The target was the protein component of ribonuclease P from Flavobacteriales, possibly a single domain of it. Ribonuclease P is the enzyme that trims the 5′ leader from precursor tRNAs.

Target sequence: MSPTFRKNERLTAPQVMEKLFSEGQSVKQYPFRLHWYSGPEVTQPFQVALSVPKRKVNRAVRRNRIKRKMREAYRLHKEEWLGQVQEPTAAMIVYLDSEDRPLEELERKICVLFEAFLQQQAEREK

The site was a mostly helical surface where charged side chains surround a few nonpolar ones. The binder was a nanobody, and residues are numbered sequentially along each chain, not by an antibody scheme.

Starting binder: EVQLVESGGGLVQAGGSLRLSCVASGITVSNVPLAWYRQPPGNERDWVATIGKKSRFYADSVKGRFTVSRDNAKNTLYLQMNSLEPEDTATYYCWDEFRKIWGQGTLVTVSS

Predicted starting complex, target first:
Amino acid sequence: MSPTFRKNERLTAPQVMEKLFSEGQSVKQYPFRLHWYSGPEVTQPFQVALSVPKRKVNRAVRRNRIKRKMREAYRLHKEEWLGQVQEPTAAMIVYLDSEDRPLEELERKICVLFEAFLQQQAEREK
Amino acid sequence: EVQLVESGGGLVQAGGSLRLSCVASGITVSNVPLAWYRQPPGNERDWVATIGKKSRFYADSVKGRFTVSRDNAKNTLYLQMNSLEPEDTATYYCWDEFRKIWGQGTLVTVSS
């Protein structure tokens, strides 16, 4: 059974995104930074947005290719850690590099990123 | 303090096998993504393998020959290296992905 990445798992609400950047926390595992927020406005168990900034990757075709790989990496591995999320969370994963990277490398790095997020969230709740 | 101590390196003939160990203290190996890197003589450190909670990743050059694993009771990370080639000659390092801490390294020499 293939993992999915449905519409309700995607972070799109502008008010939550605003809170994410004004009140959220972050973890960094190069080439990614993950911003996250768990306030009362967050109603879904976990929602994520993926960002490849124009200033880092200036060609749109390349940005879209990287974003597709990030989506795939997330989709393939999210089941390994989603059950450990302590409270409803909105997140954004930002690509920090200018170079395109192989999918397998992005899969490895996204898994390390999410384990770092889970550790940070658990430490905050103490 | 967090320490990573590698062992198990040595001289081995091509086609042979070695098992490297990385004993951790100050962390619990089941809670932290850990990796193996290697530094061939005169070269930069290259990624070899990463072990996460449920996932294991390998560099293309070692897939099918190397296996990363851990023993939670001994707080130890392992790298099983089979079908060794002279190109595998390197100092092998254990790496804590969260704390960015290296072990001291263990030398593997593969002779033809």
């Amino acid at each position: 059974m293939s993992p999915t990445f449905r519409k309700n798992e995607r972070l799109t609400a502008p008010q939550v995104m605003e809170k994410l950047f004004s009140e959220g926390q972050s973890v960094k595992q190069y080439p990614f930074r993950l911003h996250w927020y768990s306030g009362p406005e967050v109603t879904q168990p976990f929602q994520v947005a993926l960002s490849v900034p124009k200033r880092k990757v200036n060609r749109a075709v390349r940005r879209n290719r990287i974003k597709r790989k990030m989506r795939e990496a997330y989709r393939l591995h999210k089941e390994e850690w989603l059950g450990q999320v302590q409270e409803p969370t909105a997140a954004m994963i930002v690509y920090l590099d200018s170079e395109d990277r192989p999918l397998e490398e992005l899969e490895r790095k996204i898994c390390v990123l999410f384990e770092a997020f889970l550790q940070q969230q658990a430490e905050r709740e103490k | 303090e967090v320490q990573l101590v590698e062992s198990g390196g040595g001289l081995v003939q091509a086609g042979g096998s070695l098992r490297l160990s990385c004993v951790a203290s100050g962390i619990t190996v089941s809670n932290v993504p850990l990796a193996w890197y290697r530094q061939p003589p005169g070269n930069e450190r290259d990624w070899v393998a990463t072990i996460g909670k449920k996932s294991r990743f390998y560099a293309d050059s070692v897939k099918g020959r190397f296996t990363v694993s851990r023993d939670n009771a001994k707080n130890t990370l392992y790298l099983q290296m089979n079908s060794l080639e002279p190109e595998d000659t390197a100092t092998y390092y254990c790496w804590d992905e969260f704390r960015k801490i290296w072990g001291q390294g263990t030398l593997v020499t593969v002779s033809s």

All structures and binding changes were computed rather than measured, and reflect how a prediction model judged each variant's interface.

At the start, the binder's CDR2 lay against target H77, E80 and E107 to C111, while CDR1 and CDR3 met the target around V112 and E115. Framework residues reached target E104 and R108. Each candidate was built on, and compared with, the best design so far, called the reference.

Given T50M, in CDR2, the first candidate was expected to far surpass the starting design in binding. Threonine had touched only target R108, whereas methionine lay against both R108 and V112. Its longer, flexible side chain probably covered nonpolar surface that threonine could not reach. In CDR3, binder E97 also gained a salt bridge with target K109, and F98 made contact with target V112. This candidate became the reference.

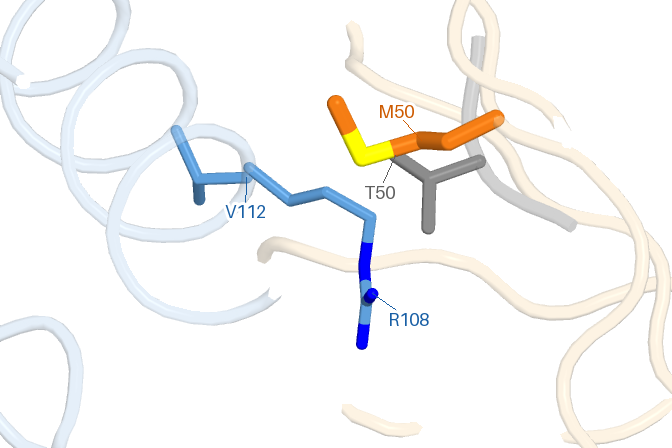
T50M beside target R108 and V112, with the old side chain in gray, the new one in orange and target residues in blue. Only one of the repeated predictions is pictured each time, with dashes for its possible hydrogen bonds; the discussion ignores those that don't recur across predictions.

Modelling G52F, also in CDR2, suggested much poorer binding. The glycine had only grazed target E115, and with phenylalanine the model found no convincing placement for the binder. The ring may have been too bulky, or the loop may have needed glycine's backbone freedom.

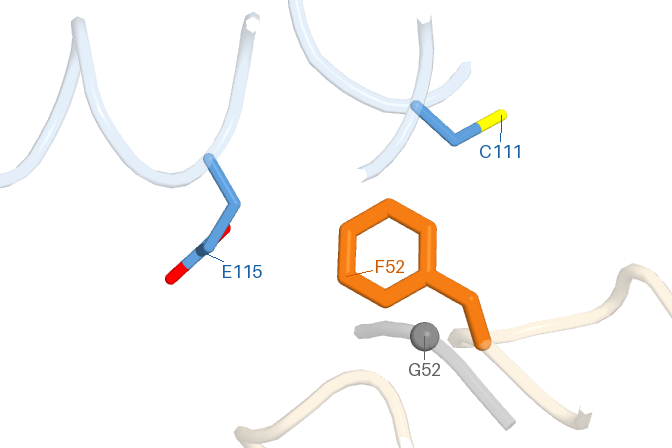
G52F with target C111 and E115.

The CDR2 pair S55T/F57Y was predicted to leave the binder far less able to bind. Binder S55 had hydrogen-bonded to target E80, and F57 had rested against target H77, E107, R108 and C111. The variant had no reliable binding geometry, and this candidate alone could not show whether the added methyl or the added hydroxyl was responsible.

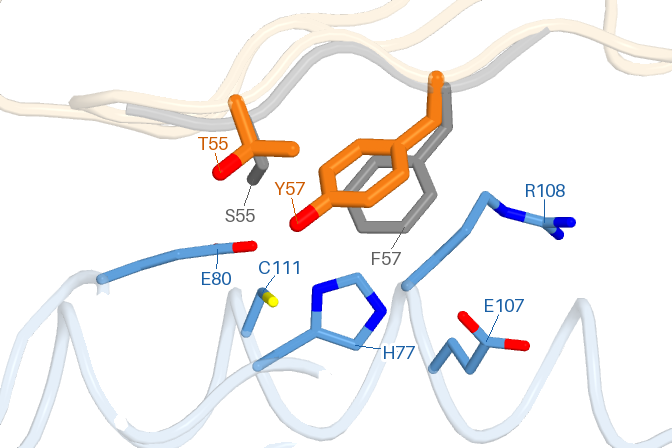
S55T/F57Y overlaid on the reference pose, with target H77, E80, E107, R108 and C111.

S55N/F98I looked like a wash in the predictions. In CDR2, asparagine kept the hydrogen bond to target E80 and added one to H77. In CDR3, isoleucine retained phenylalanine's contacts with target V112, E115 and A116 but did not reach Q119. Binder K53 traded its backbone hydrogen bond to target E115 for a salt bridge, while the bridge from E97 to target K109 disappeared. Gains and losses may have cancelled, and the reference was kept.

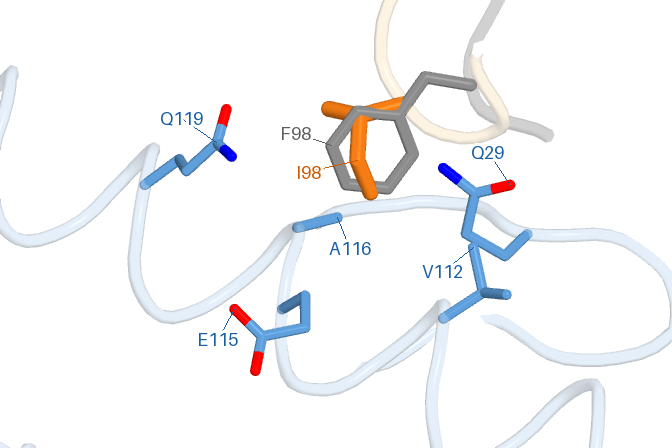
F98I with target V112, E115, A116 and Q119.

For F57Y alone, the model indicated severely impaired binding. The phenylalanine's seat among target H77, E107, R108 and C111 gave way to an uncertain pose. One hydroxyl was therefore enough to account for the earlier S55T/F57Y result, plausibly because that seat offered it neither room nor a hydrogen-bonding partner.

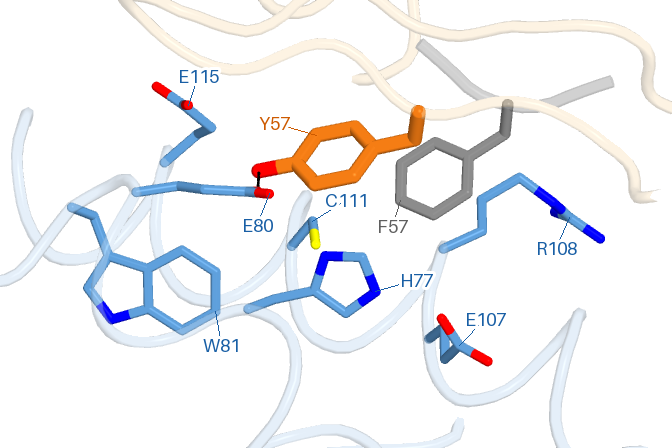
F57Y with nearby target residues, including H77, E107, R108 and C111.

With P33S, in CDR1, the candidate was expected to roughly equal the reference. Proline had lain against target V112 and E115. Serine instead hydrogen-bonded to E115 through both side chain and backbone, using groups that proline lacks. Binder V32 met target E115, K53 moved its backbone hydrogen bond from target E115 to E80, and F98 lost target V112. Polar contacts seemed to replace nonpolar ones without net benefit, so the substitution was not adopted.

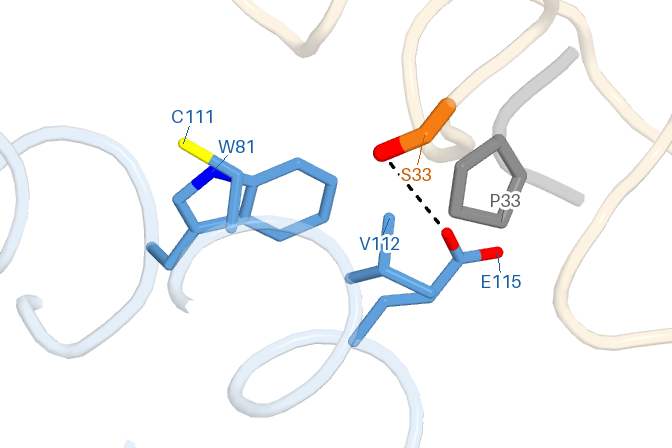
P33S with target W81, C111, V112 and E115.

The calculation for P33L pointed to much weaker binding. Although leucine is nonpolar like proline, the binder could no longer be placed with confidence. Its branched side chain may have fitted poorly in the space proline occupied beside target V112 and E115.

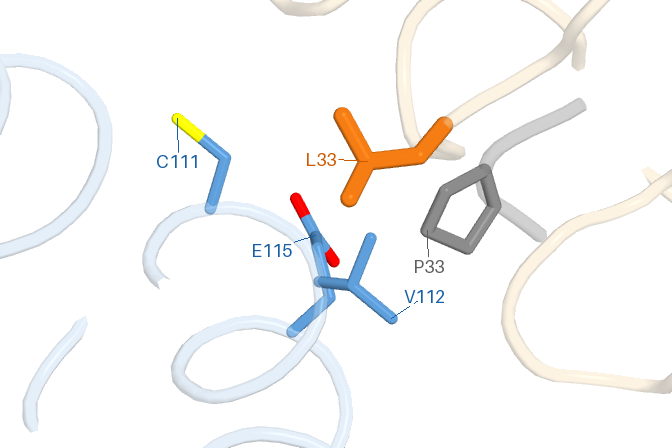
P33L with target C111, V112 and E115.

G52I/E97I was predicted to make the binder a far poorer partner. Isoleucine at 52 touched target C111, V112 and E115, much more than glycine had, but binder P33 lost target V112 and K54 lost target E80. Isoleucine at 97 still met target V112 but could not form the salt bridge with K109. New polar contacts from binder K53 and S55 did not compensate. Crowding at 52 would agree with G52F, although the lost charge could also have contributed.

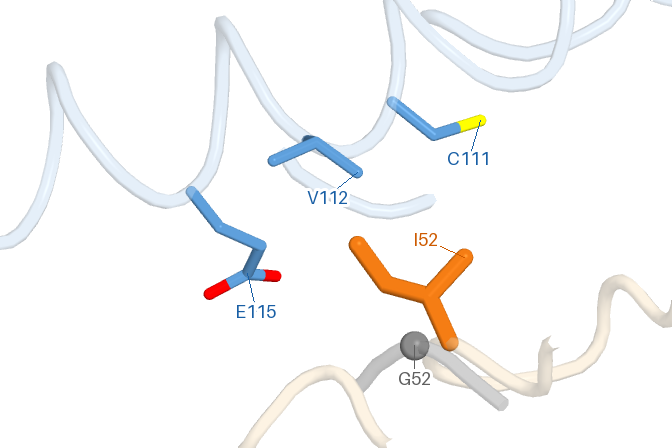
G52I with target C111, V112 and E115.

K54R, in CDR2, looked like neither a gain nor a loss in computed binding. Arginine leaned on target E80 just as lysine had. Either long, positive side chain apparently suited this acidic neighbour, and lysine was retained.

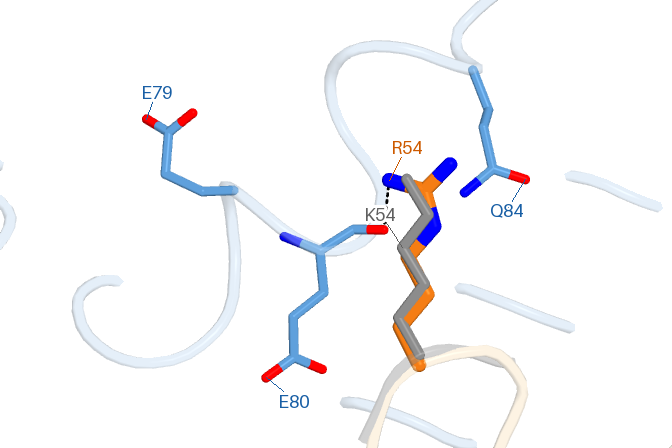
K54R with target E79, E80 and Q84.

Model output for K54H/E97Q showed sharply reduced binding. Binder K54 had contacted target E80, and E97 had paired with target K109 while touching V112. No dependable pose remained. Each substitution removed a charge complementary to its target neighbour, a plausible cause, but their effects could not be separated.

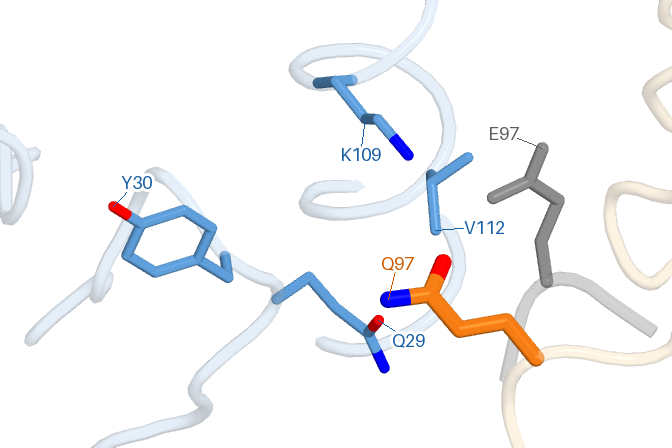
E97Q overlaid on the reference pose, with target Q29, Y30, K109 and V112.

Given F57G/K100P, the candidate was expected to fall far short of the reference. Glycine removed the ring that had met target H77, E107, R108 and C111, and the model could not settle on a complex. Binder K100, in CDR3, had only brushed target Q29, so the missing ring was the more obvious suspect, though proline could also have distorted that loop.

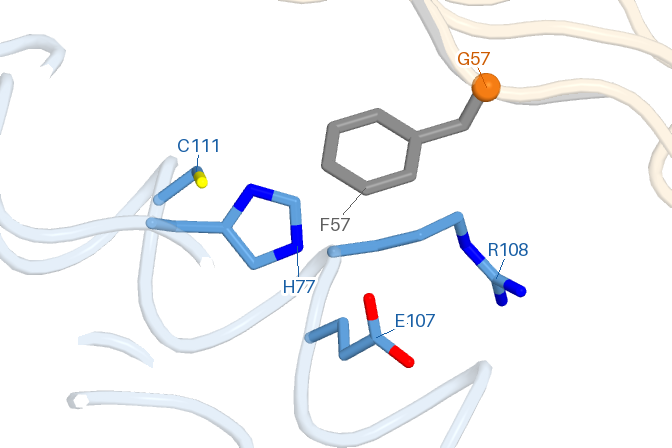
F57G overlaid on the reference pose, with target H77, E107, R108 and C111.

Evaluating S55A/F57Y suggested a large loss of binding. Alanine touched target E80 but could not reproduce serine's hydrogen bond. The binder shifted, with tyrosine leaving target H77, E107 and R108 to lie against E80, W81, C111 and E115 and hydrogen-bond to E115. Binder M50 lost target R108 and met C111, while P33 lost target V112. The hydroxyl seemed to find a partner only at the expense of the original fit.

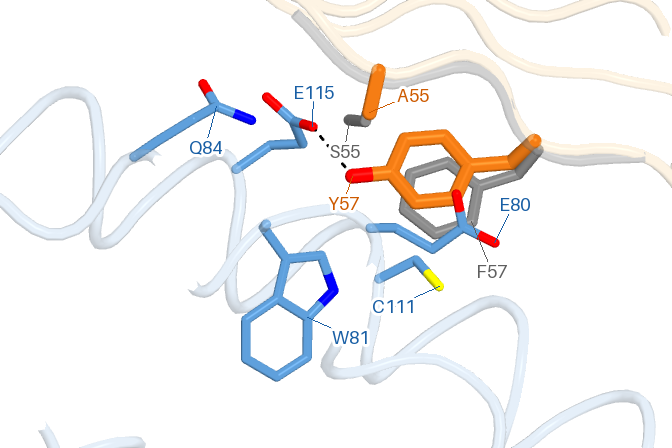
S55A/F57Y with the reference binder overlaid on the new pose, beside target E80, W81, Q84, C111 and E115.

S55G was predicted to leave the binder about as able to bind as before. Serine's hydrogen bond to target E80 dwindled to a faint contact with glycine, implying that the bond was dispensable in this reference. With nothing gained, serine stayed.

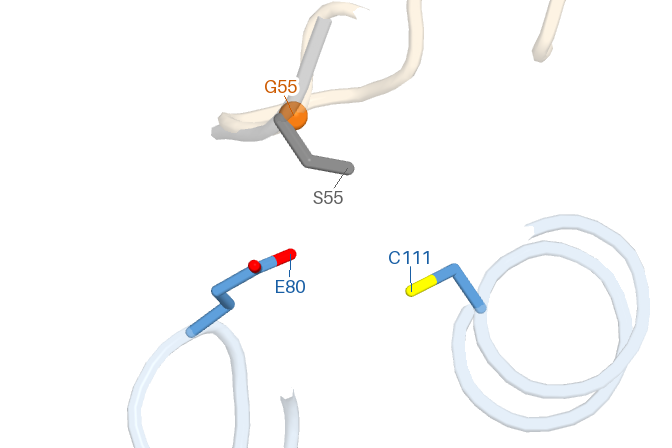
S55G with target E80 and C111.

S55G/F57L looked like a major step backward in the modelling. Neither the hydrogen bond to target E80 nor the ring's contacts could be traced into a credible pose. Since S55G alone had been neutral, leucine was the likely cause. Being hydrophobic was apparently not enough at 57, where a flat ring may better match target H77 and the aliphatic stretches of E107 and R108.

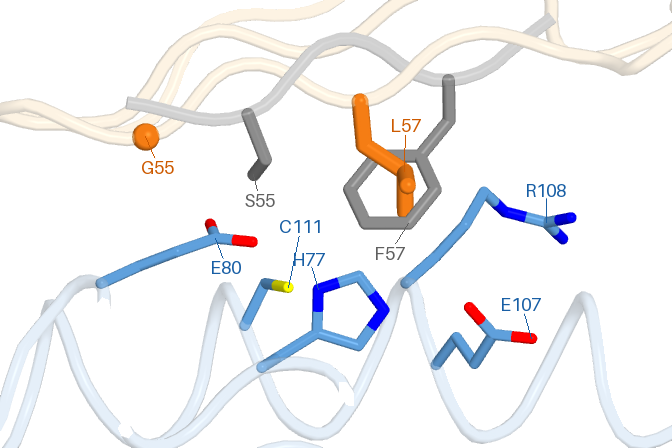
S55G/F57L with target H77, E80, E107, R108 and C111.

The prediction for K53N/E97W was greatly impaired binding. In CDR2, K53 had hydrogen-bonded to target Q84 and made a backbone hydrogen bond to E115. Asparagine shortened and neutralized that side chain, while tryptophan put a bulky ring in place of the acid that paired with target K109. The resulting pose was too uncertain to interpret, and either substitution could have been responsible.

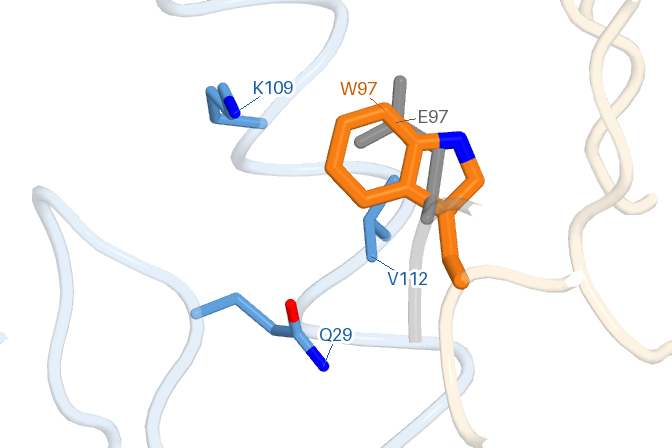
E97W with target Q29, K109 and V112.

With S55G/F98W, binding was expected to drop far below that of the reference. Glycine again made only slight contact with target E80. Tryptophan kept phenylalanine's contacts with target E115, A116 and Q119 and replaced packing against V112 with a hydrogen bond to its backbone, while binder P33 lost target E115. The neutral result for S55G alone implicated the larger ring, although these modest contact changes did not explain the size of the loss.

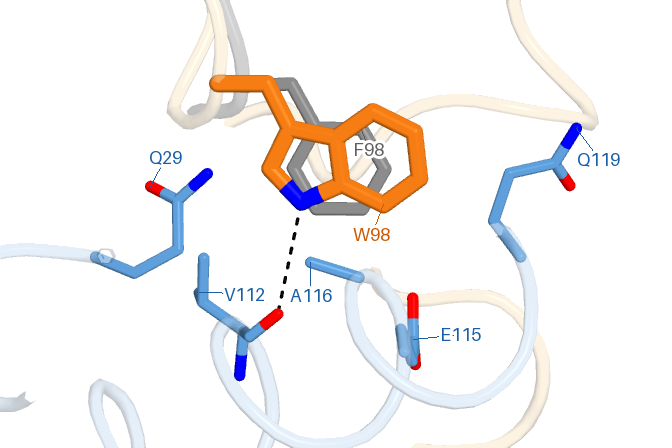
F98W with target V112, E115, A116 and Q119.

Modelling the CDR1 pair N31K/P33A suggested better binding. Position 31 gave up a backbone hydrogen bond to target Q119, and its lysine only skimmed target W81 and E115. Alanine exchanged proline's packing against target V112 and E115 for contact with W81 and a backbone hydrogen bond to E115. Binder V32 met target E115, K53 left target Q84 and E115 for E80, and F98 lost target V112. The neutral P33S had produced a similar rearrangement, so this alone did not explain the gain. Alanine's fit or lysine's charge near an acidic surface may have helped, but neither was tested alone. This candidate became the reference.

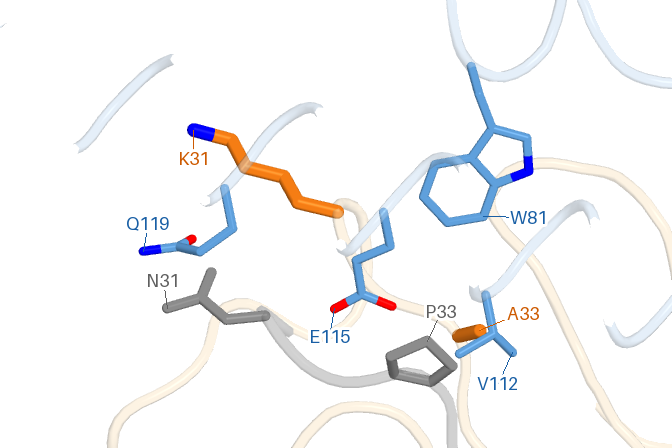
N31K/P33A with target W81, V112, E115 and Q119.

On this reference, S55G was predicted to leave the binder much less able to bind. Serine now hydrogen-bonded to target H77 as well as E80, with an additional backbone hydrogen bond to E80, and glycine yielded no trustworthy pose. The CDR1 changes seemed to have made the interface depend on a residue that had previously been expendable.

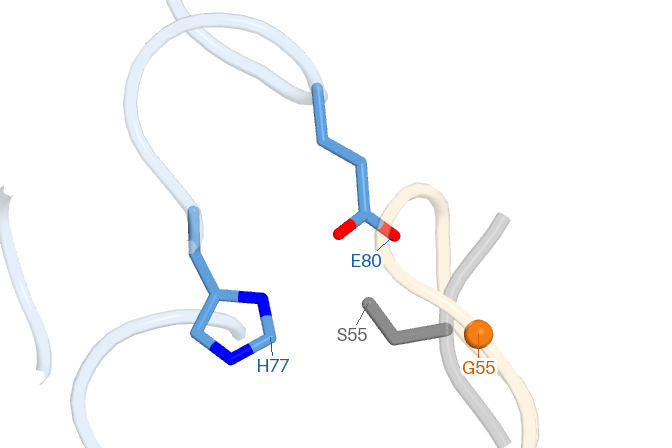
S55G overlaid on the reference pose, with target H77 and E80.

A33Y looked like a step backward in predicted binding, though not a drastic one. Tyrosine kept alanine's backbone hydrogen bond to target E115, hydrogen-bonded to E80 and W81, and lay against C111 and E115. However, binder K53 lost target W81, and S55 lost its hydrogen bond to target H77. The ring probably made its own contacts at the expense of CDR2, and alanine was kept.

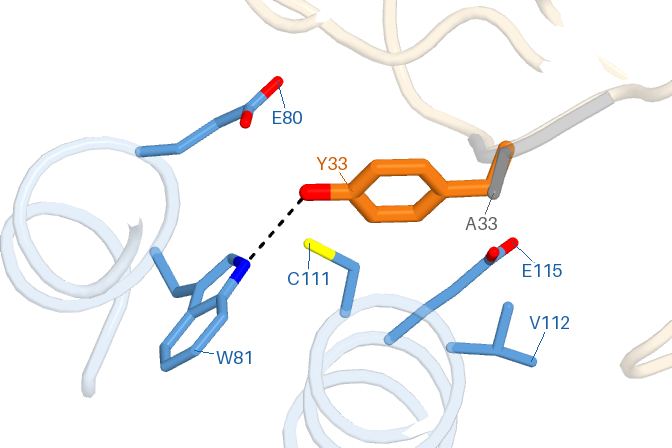
A33Y with target E80, W81, C111, V112 and E115.

The best design overall carried N31K/P33A/T50M. It was predicted to bind far better than the starting design, with a confidently modelled interface.

Final binder: EVQLVESGGGLVQAGGSLRLSCVASGITVSKVALAWYRQPPGNERDWVAMIGKKSRFYADSVKGRFTVSRDNAKNTLYLQMNSLEPEDTATYYCWDEFRKIWGQGTLVTVSS

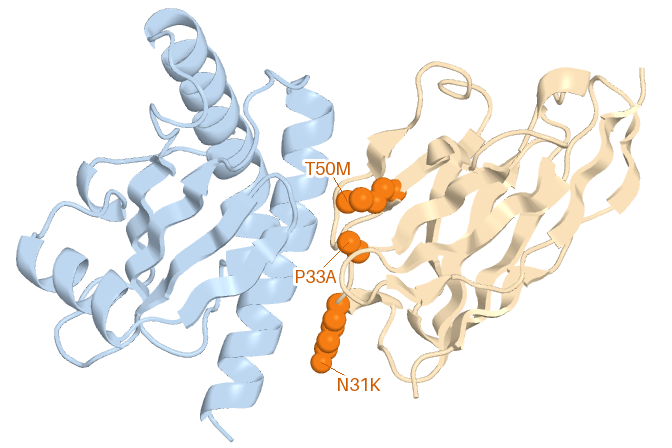
The final complex, with the target in pale blue, the binder in pale orange and side chains that differ from the start as orange spheres.

The predictions favored a binder built around nonpolar contacts from CDR2. Methionine at 50, spanning target R108 and V112, gave the only gain attributable to a single substitution. Position 57 called for phenylalanine, which in the final design lay against target H77, E104, E107 and R108. Every candidate with tyrosine, leucine or glycine there fared much worse. In CDR3, F98 covered target E115, A116 and Q119, and in paired substitutions isoleucine appeared tolerable whereas tryptophan did not.

Around these, the predictions favored small residues and complementary charges. Alanine at 33, alongside K31, met target W81 and left the backbone free to hydrogen-bond with E115. Glycine was preferred at 52, and serine at 55 became important once it engaged both target H77 and E80. Binder K53 and a lysine or arginine at 54 suited target E80, while binder K63, E97 and R99 formed salt bridges with target E104, K109 and E115, respectively. The individual value of these charges was not established, but every candidate that removed one at 53, 54 or 97 was predicted to bind much more poorly.

The modelling argued against bulk at 33 or 52 and against replacing F57. It also showed that extra contacts at one position could accompany a weaker predicted interface, and that a substitution tolerated on one reference needed checking again on the next.